Q: What is the target?

A: A Mucor protein annotated as containing a ribosomal protein/NADH dehydrogenase domain; the sequence may cover just one domain. The binder is a nanobody, numbered sequentially along its chain. All structures here are computed rather than measured, and every verdict on binding is a prediction from the modelled interface.

Q: Where is the site, given these starting sequences?

Target: MSALKSQLKGLKELRLQFCQTSPSSSGLRDFVAKNYISIKQANPELPILVREASGIEARAFARFDKGVERKVILQNASAQEIENTLAQLTKSA

Nanobody: QVQLQESGGGLVQAGGSLRLSCATSTHISSSKTMAWFRQAPGKEREFVAVLLTLFDITDYANSVKNRFTISRDNAKNTVYLQMNSLKPEDTAVYYCAASSSDDLSFLPRDFDNWGQGTQVTVSS

Computed backbone of the complex, before any changes:
Amino acid sequence: MSALKSQLKGLKELRLQFCQTSPSSSGLRDFVAKNYISIKQANPELPILVREASGIEARAFARFDKGVERKVILQNASAQEIENTLAQLTKSA
Amino acid sequence: QVQLQESGGGLVQAGGSLRLSCATSTHISSSKTMAWFRQAPGKEREFVAVLLTLFDITDYANSVKNRFTISRDNAKNTVYLQMNSLKPEDTAVYYCAASSSDDLSFLPRDFDNWGQGTQVTVSS
């Protein structure tokens, strides 16, 4: 069970950004397709924003209290690497 | 602002089927989430089915799983709810809802475009 499918304390927003078609974003697209519903159900009040744009680099941002924000690049990452990385990204500071 | 219009409701015998349609004023892909909700008399509006348009991902309330299917026809700008094996407890006004929010939610408050509803009545 992914840590992302339990309550994520301290996190104010998660943004996931990727290219809708490129192979370099395929891991993040696959991750979202398989896991978004479960993560959102475990965290119904947490905004989890999914944005796509042509040609952009796959990436994620986690925002916390007092304007603190963390970013990771997810280009060419597998869905499992993405799950592990997002679990780390979303830990409270 | 997308406009939504439901149709296809009516009276049907228990065990029967209906297909609801939700015509949209824009392409289906203009909305990131499309959903069906229902409201029985004296009860709160409840989630029935959702379509996450980017990936064609669907999910359903447990009470309707394996009986209802949400689908779309992009050429007709229409979302459907196929309802099979209908039970009297499915009697409700069914609402189509849409959201273009990047937060792909299934809570009624997160939908800002609603149809006027179509009545489905299932007799025993």
């Amino acid at each position: 069970m992914s840590a992302l499918k339990s309550q994520l304390k301290g996190l104010k927003e998660l943004r996931l950004q990727f290219c809708q078609t490129s192979p370099s974003s395929s891991g993040l697209r696959d991750f979202v397709a398989k896991n978004y519903i479960s993560i959102k159900q475990a965290n119904p009040e947490l905004p989890i924003l999914v944005r796509e744009a042509s040609g952009i680099e796959a990436r994620a941002f986690a925002r916390f209290d007092k304007g603190v924000e963390r970013k990771v690049i997810l280009q060419n990452a597998s869905a499992q690497e993405i799950e592990n990385t997002l679990a780390q990204l979303t830990k409270s500071a | 602002q997308v406009q939504l219009q439901e149709s296809g409701g009516g009276l049907v015998q228990a065990g029967g089927s209906l297909r609801l349609s939700c015509a949209t004023s824009t392409h289906i892909s203009s909305s990131k989430t499309m959903a069906w909700f229902r409201q029985a008399p004296g009860k709160e509006r409840e989630f029935v089915a959702v379509l996450l348009t980017l990936f064609d991902i669907t999910d359903y309330a447990n009470s309707v799983k394996n009986r209802f299917t949400i689908s779309r026809d992009n050429a007709k700008n229409t979302v459907y709810l196929q309802m099979n094996s209908l039970k009297p407890e499915d009697t409700a006004v069914y609402y189509c809802a849409a959201s273009s929010s990047d937060d792909l939610s299934f809570l009624p408050r997160d939908f800002d475009n609603w149809g006027q509803g179509t009545q489905v009545t299932v007799s025993s």

A: It spans a target helix carrying Ala33, Tyr36, Ile37, Lys40 and Gln41, a loop with Glu45, and a strand from Ile48 to Glu52. The binder's CDR2 covers the helix and nearby Phe18, CDR3 reaches helix, loop and strand, and Lys32 of CDR1 pairs with the target's Glu52.

Q: The first step makes L52I and I57L in CDR2. Is that an improvement or a regression?

A: A predicted improvement, and both carry forward. Leu52 rested against the target's Ile37, whereas Ile52 only grazes it and Tyr36. Leu57 keeps the contact with target Ala33 and adds Ile37. That wider hydrophobic cover may help, though neither substitution is isolated.

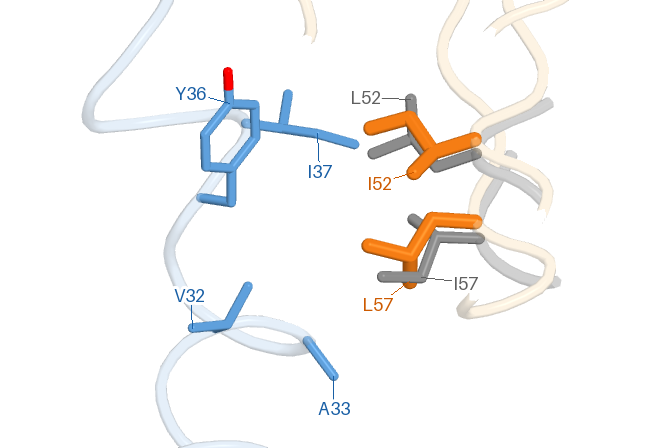
I57L and L52I beside the target's Ala33, Tyr36 and Ile37, with old side chains gray, new ones orange and target residues blue. Only one of the repeated predictions is pictured each time, with dashes for its possible hydrogen bonds; the text counts only contacts that most of the models share.

Q: Is complex formation favoured by D102Y, D103S and F106V in CDR3?

A: Strongly disfavoured, in the prediction, with no reliable pose. Asp102 and Asp103 made salt bridges to the target's Arg51 and Lys40, and Phe106 lay against its Ile37. Removing both acids from this basic surface is a plausible cause.

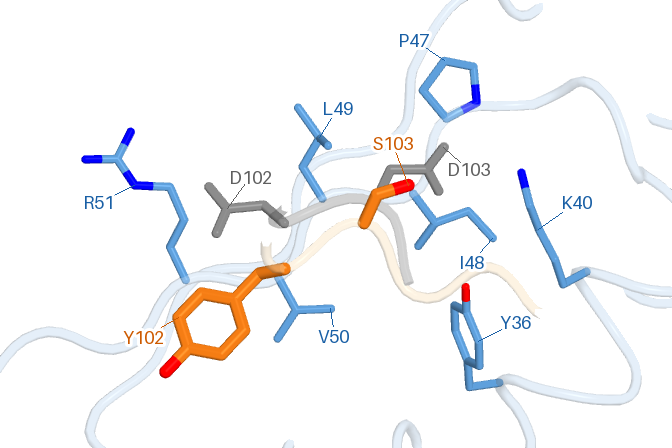
D102Y and D103S with the target's Lys40, Leu49 and Arg51.

Q: Does the variant with S105R and L107I in CDR3 hold on more tightly?

A: Seemingly not; its predicted grip loosens. Ser105 only brushed the target, but Arg105 presses against its Lys40, where like charges probably repel. Ile107 also gives up Leu107's faint contact with the target's Pro44 and Glu45.

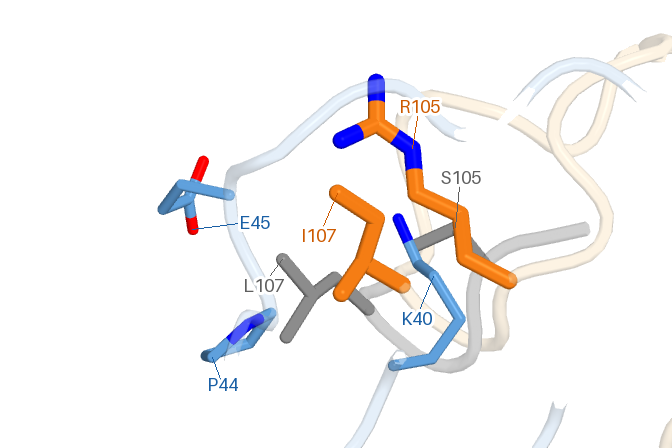
S105R and L107I near the target's Lys40, Pro44 and Glu45.

Q: What is the net effect of L104R and S105D?

A: A large predicted loss, leaving the binder's placement uncertain. Leu104 nestled against the target's Tyr36 and Val50, its backbone hydrogen-bonded to Tyr36. Arginine probably suits that hydrophobic spot poorly, although Asp105 may contribute.

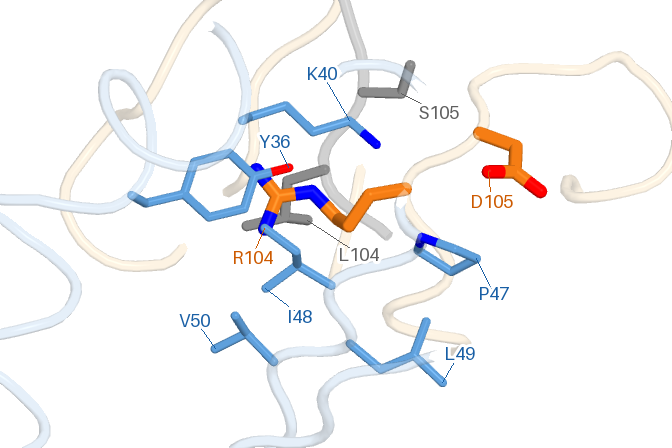
L104R and S105D with the target's Tyr36, Lys40 and Val50.

Q: Could D59L, D103G and F106Y cost the binder some grip?

A: Yes, the modelled grip loosens greatly, and no dependable complex emerges. Asp59 in CDR2 hydrogen-bonded to the target's Gln41, while Asp103 engaged its Lys40 and the backbone of Ile48. Leucine and glycine cannot supply those side-chain bonds. The part played by Tyr106 is unclear.

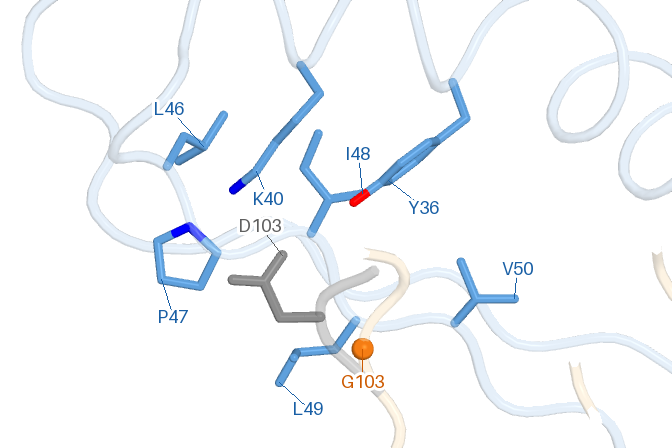
D103G with the target's Lys40, Pro47 and Ile48.

Q: Are L57I and L107R an improvement or a regression over the running best?

A: A predicted improvement, so both are kept, returning position 57 to isoleucine. Ile57 touches the target's Ala33 and Ile37 just as leucine did. Arg107 turns a glancing contact into a salt bridge with the target's Glu45, the likelier source of the gain.

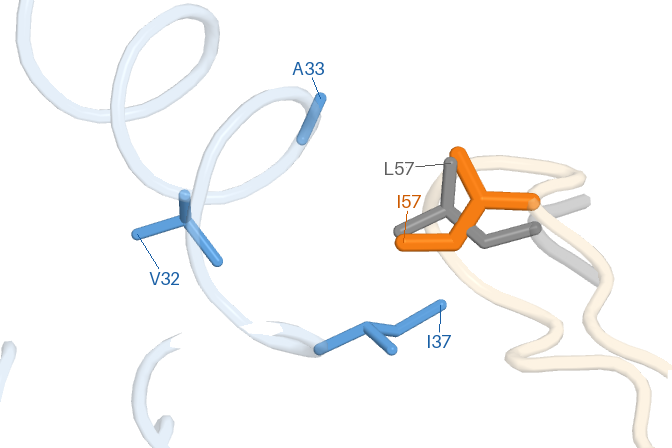
L57I beside the target's Val32, Ala33 and Ile37.

Q: Do M34I, I57L and D102E favour complex formation?

A: They are predicted to disfavour it strongly. Leu57 and Glu102 keep their predecessors' contacts, and position 34 in CDR1 has no lasting target contact either way. Elsewhere, Asp103 gains a hydrogen bond to the target's Tyr36, but Lys32 loses its bond to the Val50 backbone, Asp59 its bond to Gln41, and Ile52 its contact with Tyr36.

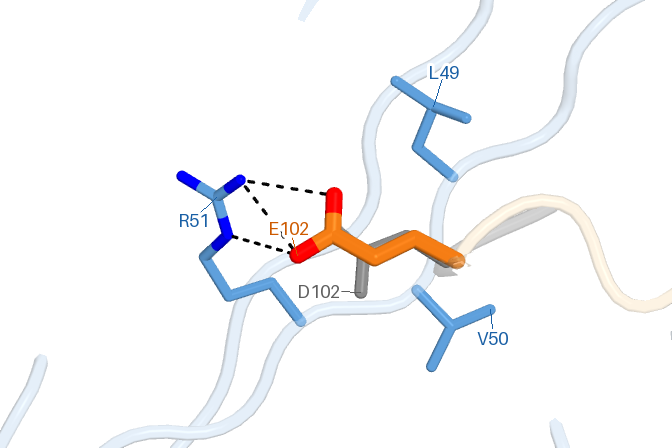
D102E against the target's Leu49, Val50 and Arg51.

Q: With just M34I and D102E, does the binder hold on more tightly?

A: Seemingly not; the predicted grip is again far looser, so Leu57 is not needed for the drop. Glu102 still pairs with the target's Arg51, but the same Lys32 and Ile52 contacts vanish. Position 34 usually faces a nanobody's core, so isoleucine might shift CDR1 indirectly.

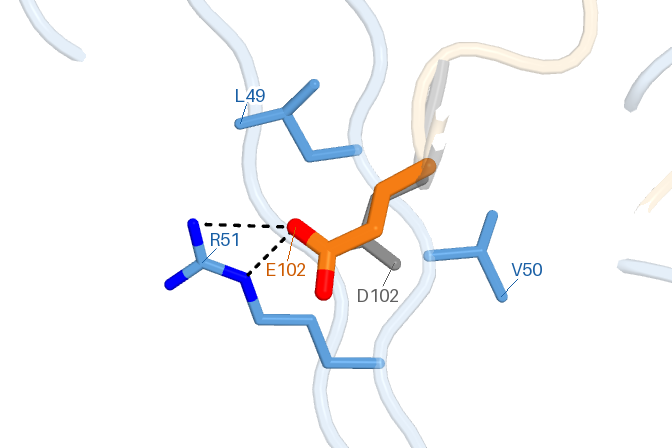
D102E alongside the target's Leu49, Val50 and Arg51.

Q: What is the net effect of I52M and F55D in CDR2?

A: A large computed loss. The pose changes, and neither new residue keeps steady contact. Ile52 lay against the target's Tyr36 and Ile37, while Phe55 covered its Phe18, Arg29, Val32 and Ala33. A small charged side chain is probably a poor replacement on that largely hydrophobic patch.

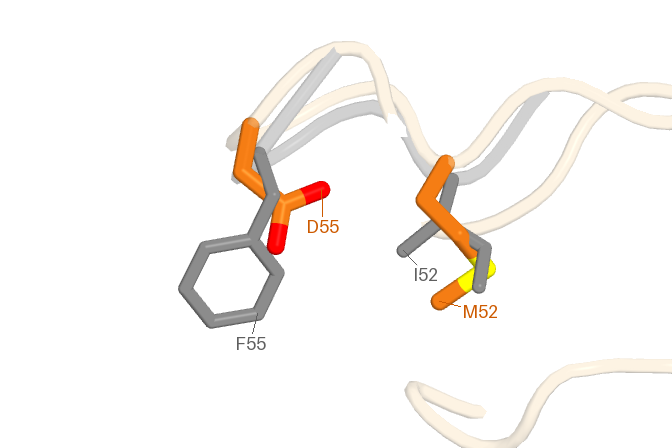
F55D and I52M, with the old binder laid onto the new pose and no target residue close enough to draw.

Q: Could K32L, D102F and L104I cost some grip?

A: Yes, a great deal in the prediction, which yields no trustworthy pose. Hydrophobic residues cannot reproduce the salt bridges from Lys32 to the target's Glu52 and from Asp102 to its Arg51. Ile104 may also fit differently from leucine against target Tyr36 and Val50.

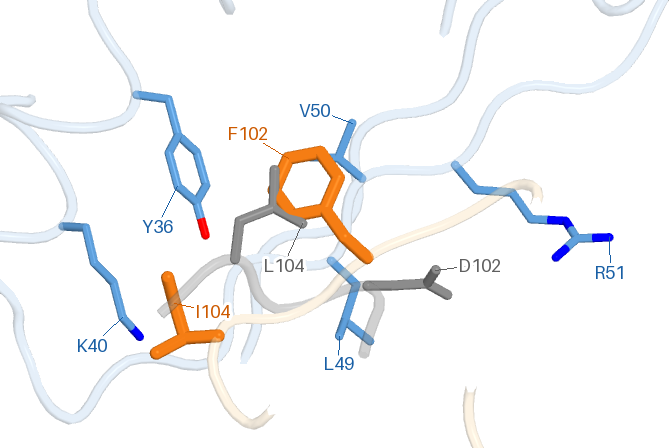
D102F and L104I with the target's Tyr36, Val50 and Arg51.

Q: Is the pair I57L and D102E an improvement or a regression?

A: A predicted regression. Leu57 keeps the target's Ile37 but leaves Ala33. Glu102 retains the Arg51 bridge, while Lys32 again loses the target's Val50 backbone. The drop is milder than when M34I accompanies this pair, suggesting that Ile34 carries its own cost.

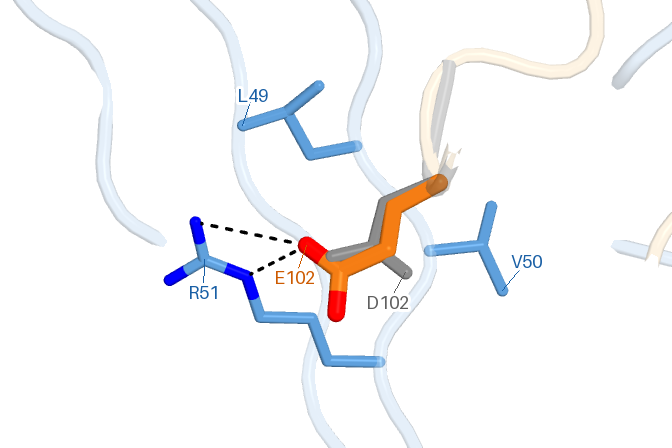
D102E next to the target's Leu49, Val50 and Arg51.

Q: Is complex formation favoured by D59N, D103E and R107Y?

A: It is heavily disfavoured in the model, and the pose is unresolved. Tyrosine cannot replace Arg107's salt bridge to the target's Glu45. Glu103 keeps its charge but may be too long to engage target Lys40 and Ile48 together. The effect of Asn59 cannot be separated out.

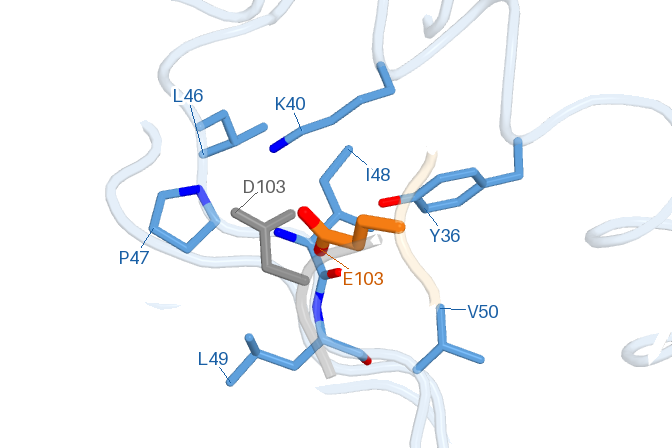
D103E near the target's Lys40, Pro47 and Ile48, with the variant laid onto the earlier design's pose.

Q: Does the variant with L54G, D59N and F106Y hold on more tightly?

A: Seemingly not; its predicted grip weakens. Leu54 leaned on the target's Phe18 and Glu52, whereas glycine only skims Gln20 and Glu52. Asn59 trades its bond to target Gln41 for one to the Ala33 backbone, and Tyr106 reaches beyond Ile37 to Lys40 and Gln41. These additions apparently fail to offset the losses, which include both of binder Lys32's polar links.

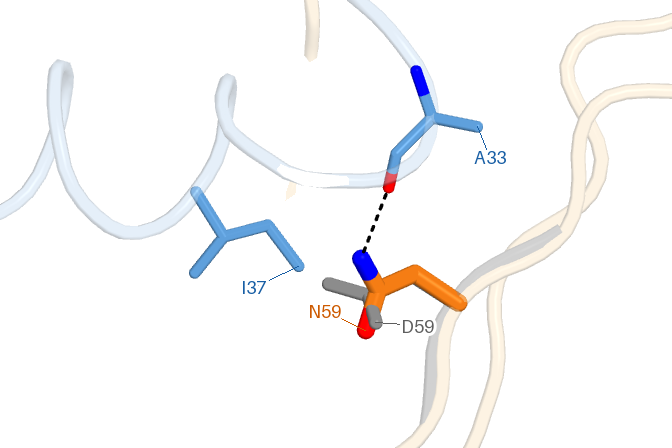
D59N near the target's Ala33 and Ile37, with the old binder laid onto the new pose.

Q: What is the net effect of D102L, F106V and R109S in CDR3?

A: A large predicted loss, without a credible pose. The substitutions remove the charges that paired Asp102 with the target's Arg51 and Arg109 with its Glu45, and shrink the side chain facing its Ile37. Any of these could matter.

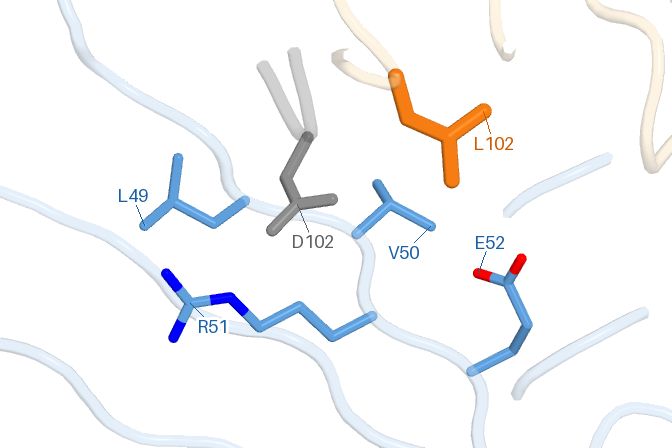
D102L by the target's Leu49, Val50 and Arg51, with the variant laid onto the earlier design's pose.

Q: Could D102P and F106I cost some grip?

A: Yes, the computed grip loosens sharply. Pro102 still touches the target's Leu49 and Arg51 and keeps the backbone hydrogen bond with Val50, but forms no salt bridge. Ile106 loses Phe106's contact with target Ile37. Backbone pairing apparently cannot make up for the two losses.

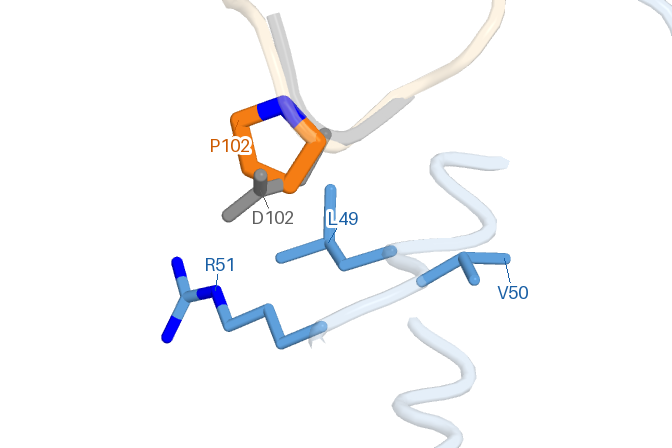
D102P against the target's Leu49, Val50 and Arg51.

Q: Are T33L, D102E and D110N an improvement or a regression?

A: A predicted improvement, and all three join the running best. Glu102 keeps the bridge to the target's Arg51 and also lies against Val50. Asp103 bonds to target Tyr36, as in the other Glu102 variants, but this time Lys32 keeps its backbone bond. Some CDR2 contacts lapse, including Asp59's with target Gln41. Positions 33 and 110 make no steady target contact and may shape CDR1 and CDR3, so the contacts explain the gain only partly.

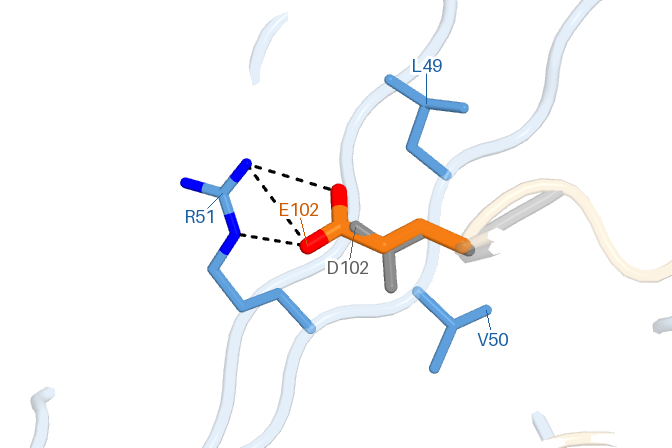
D102E with the target's Leu49, Val50 and Arg51.

Q: Do I57W, L104S and S105G favour complex formation?

A: The prediction strongly disfavours it and gives no convincing pose. Serine lacks the hydrophobic bulk that Leu104 set against the target's Tyr36 and Val50. Tryptophan may crowd target Ala33, and glycine may slacken CDR3.

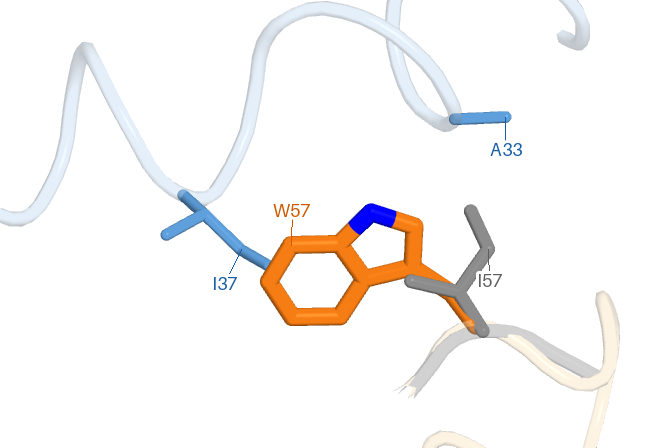
I57W near the target's Ala33 and Ile37, with the variant laid onto the earlier design's pose.

Q: Does the variant with L54G and R107L hold on more tightly?

A: Seemingly not; the predicted grip is far weaker and the pose uncertain. Glycine removes the side chain that met the target's Phe18 and Glu52, and leucine cannot form a salt bridge with its Glu45. Both losses plausibly contribute.

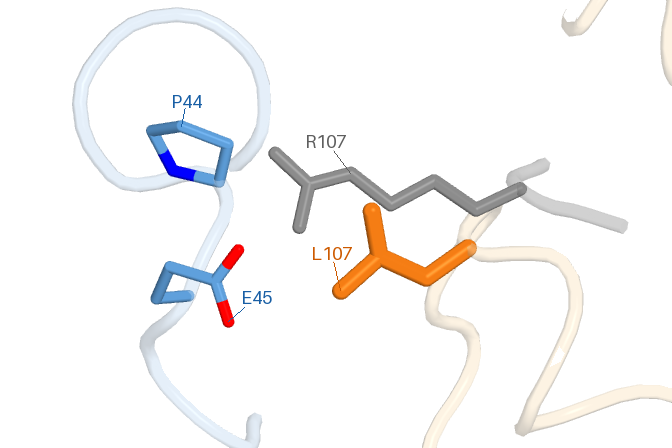
R107L near the target's Pro44 and Glu45.

Q: Which design is best overall?

A: The one carrying T33L, L52I, D102E, L107R and D110N. It is predicted to bind far better than the start, with a confidently modelled interface.

Its sequence: QVQLQESGGGLVQAGGSLRLSCATSTHISSSKLMAWFRQAPGKEREFVAVLITLFDITDYANSVKNRFTISRDNAKNTVYLQMNSLKPEDTAVYYCAASSSEDLSFRPRNFDNWGQGTQVTVSS

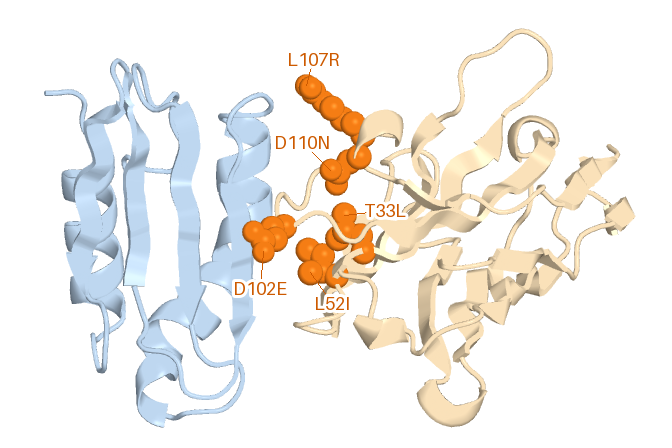
The whole final complex, with the target pale blue, the binder pale orange and side chains that differ from the start as orange spheres.

Q: What does this target want from a binder?

A: The predictions favour matched charges around a hydrophobic centre, though every step combines substitutions, so single roles are inferred. Binder position 102 needs an acid for the target's Arg51, with glutamate favoured only alongside Leu33 and Asn110. Asp103 serves target Lys40, Lys32 serves Glu52, and Arg107 and Arg109 serve Glu45.

In the centre, the predictions favour Leu104 against the target's Tyr36 and Val50, Leu54 and Phe55 over its Phe18, and Ile52, Ile57 and Phe106 along its helix. They argue against removing the acids at 102 and 103, shrinking the hydrophobic anchors or making them polar, placing a positive charge at 105 beside target Lys40, and swapping the binder's Met34 for isoleucine.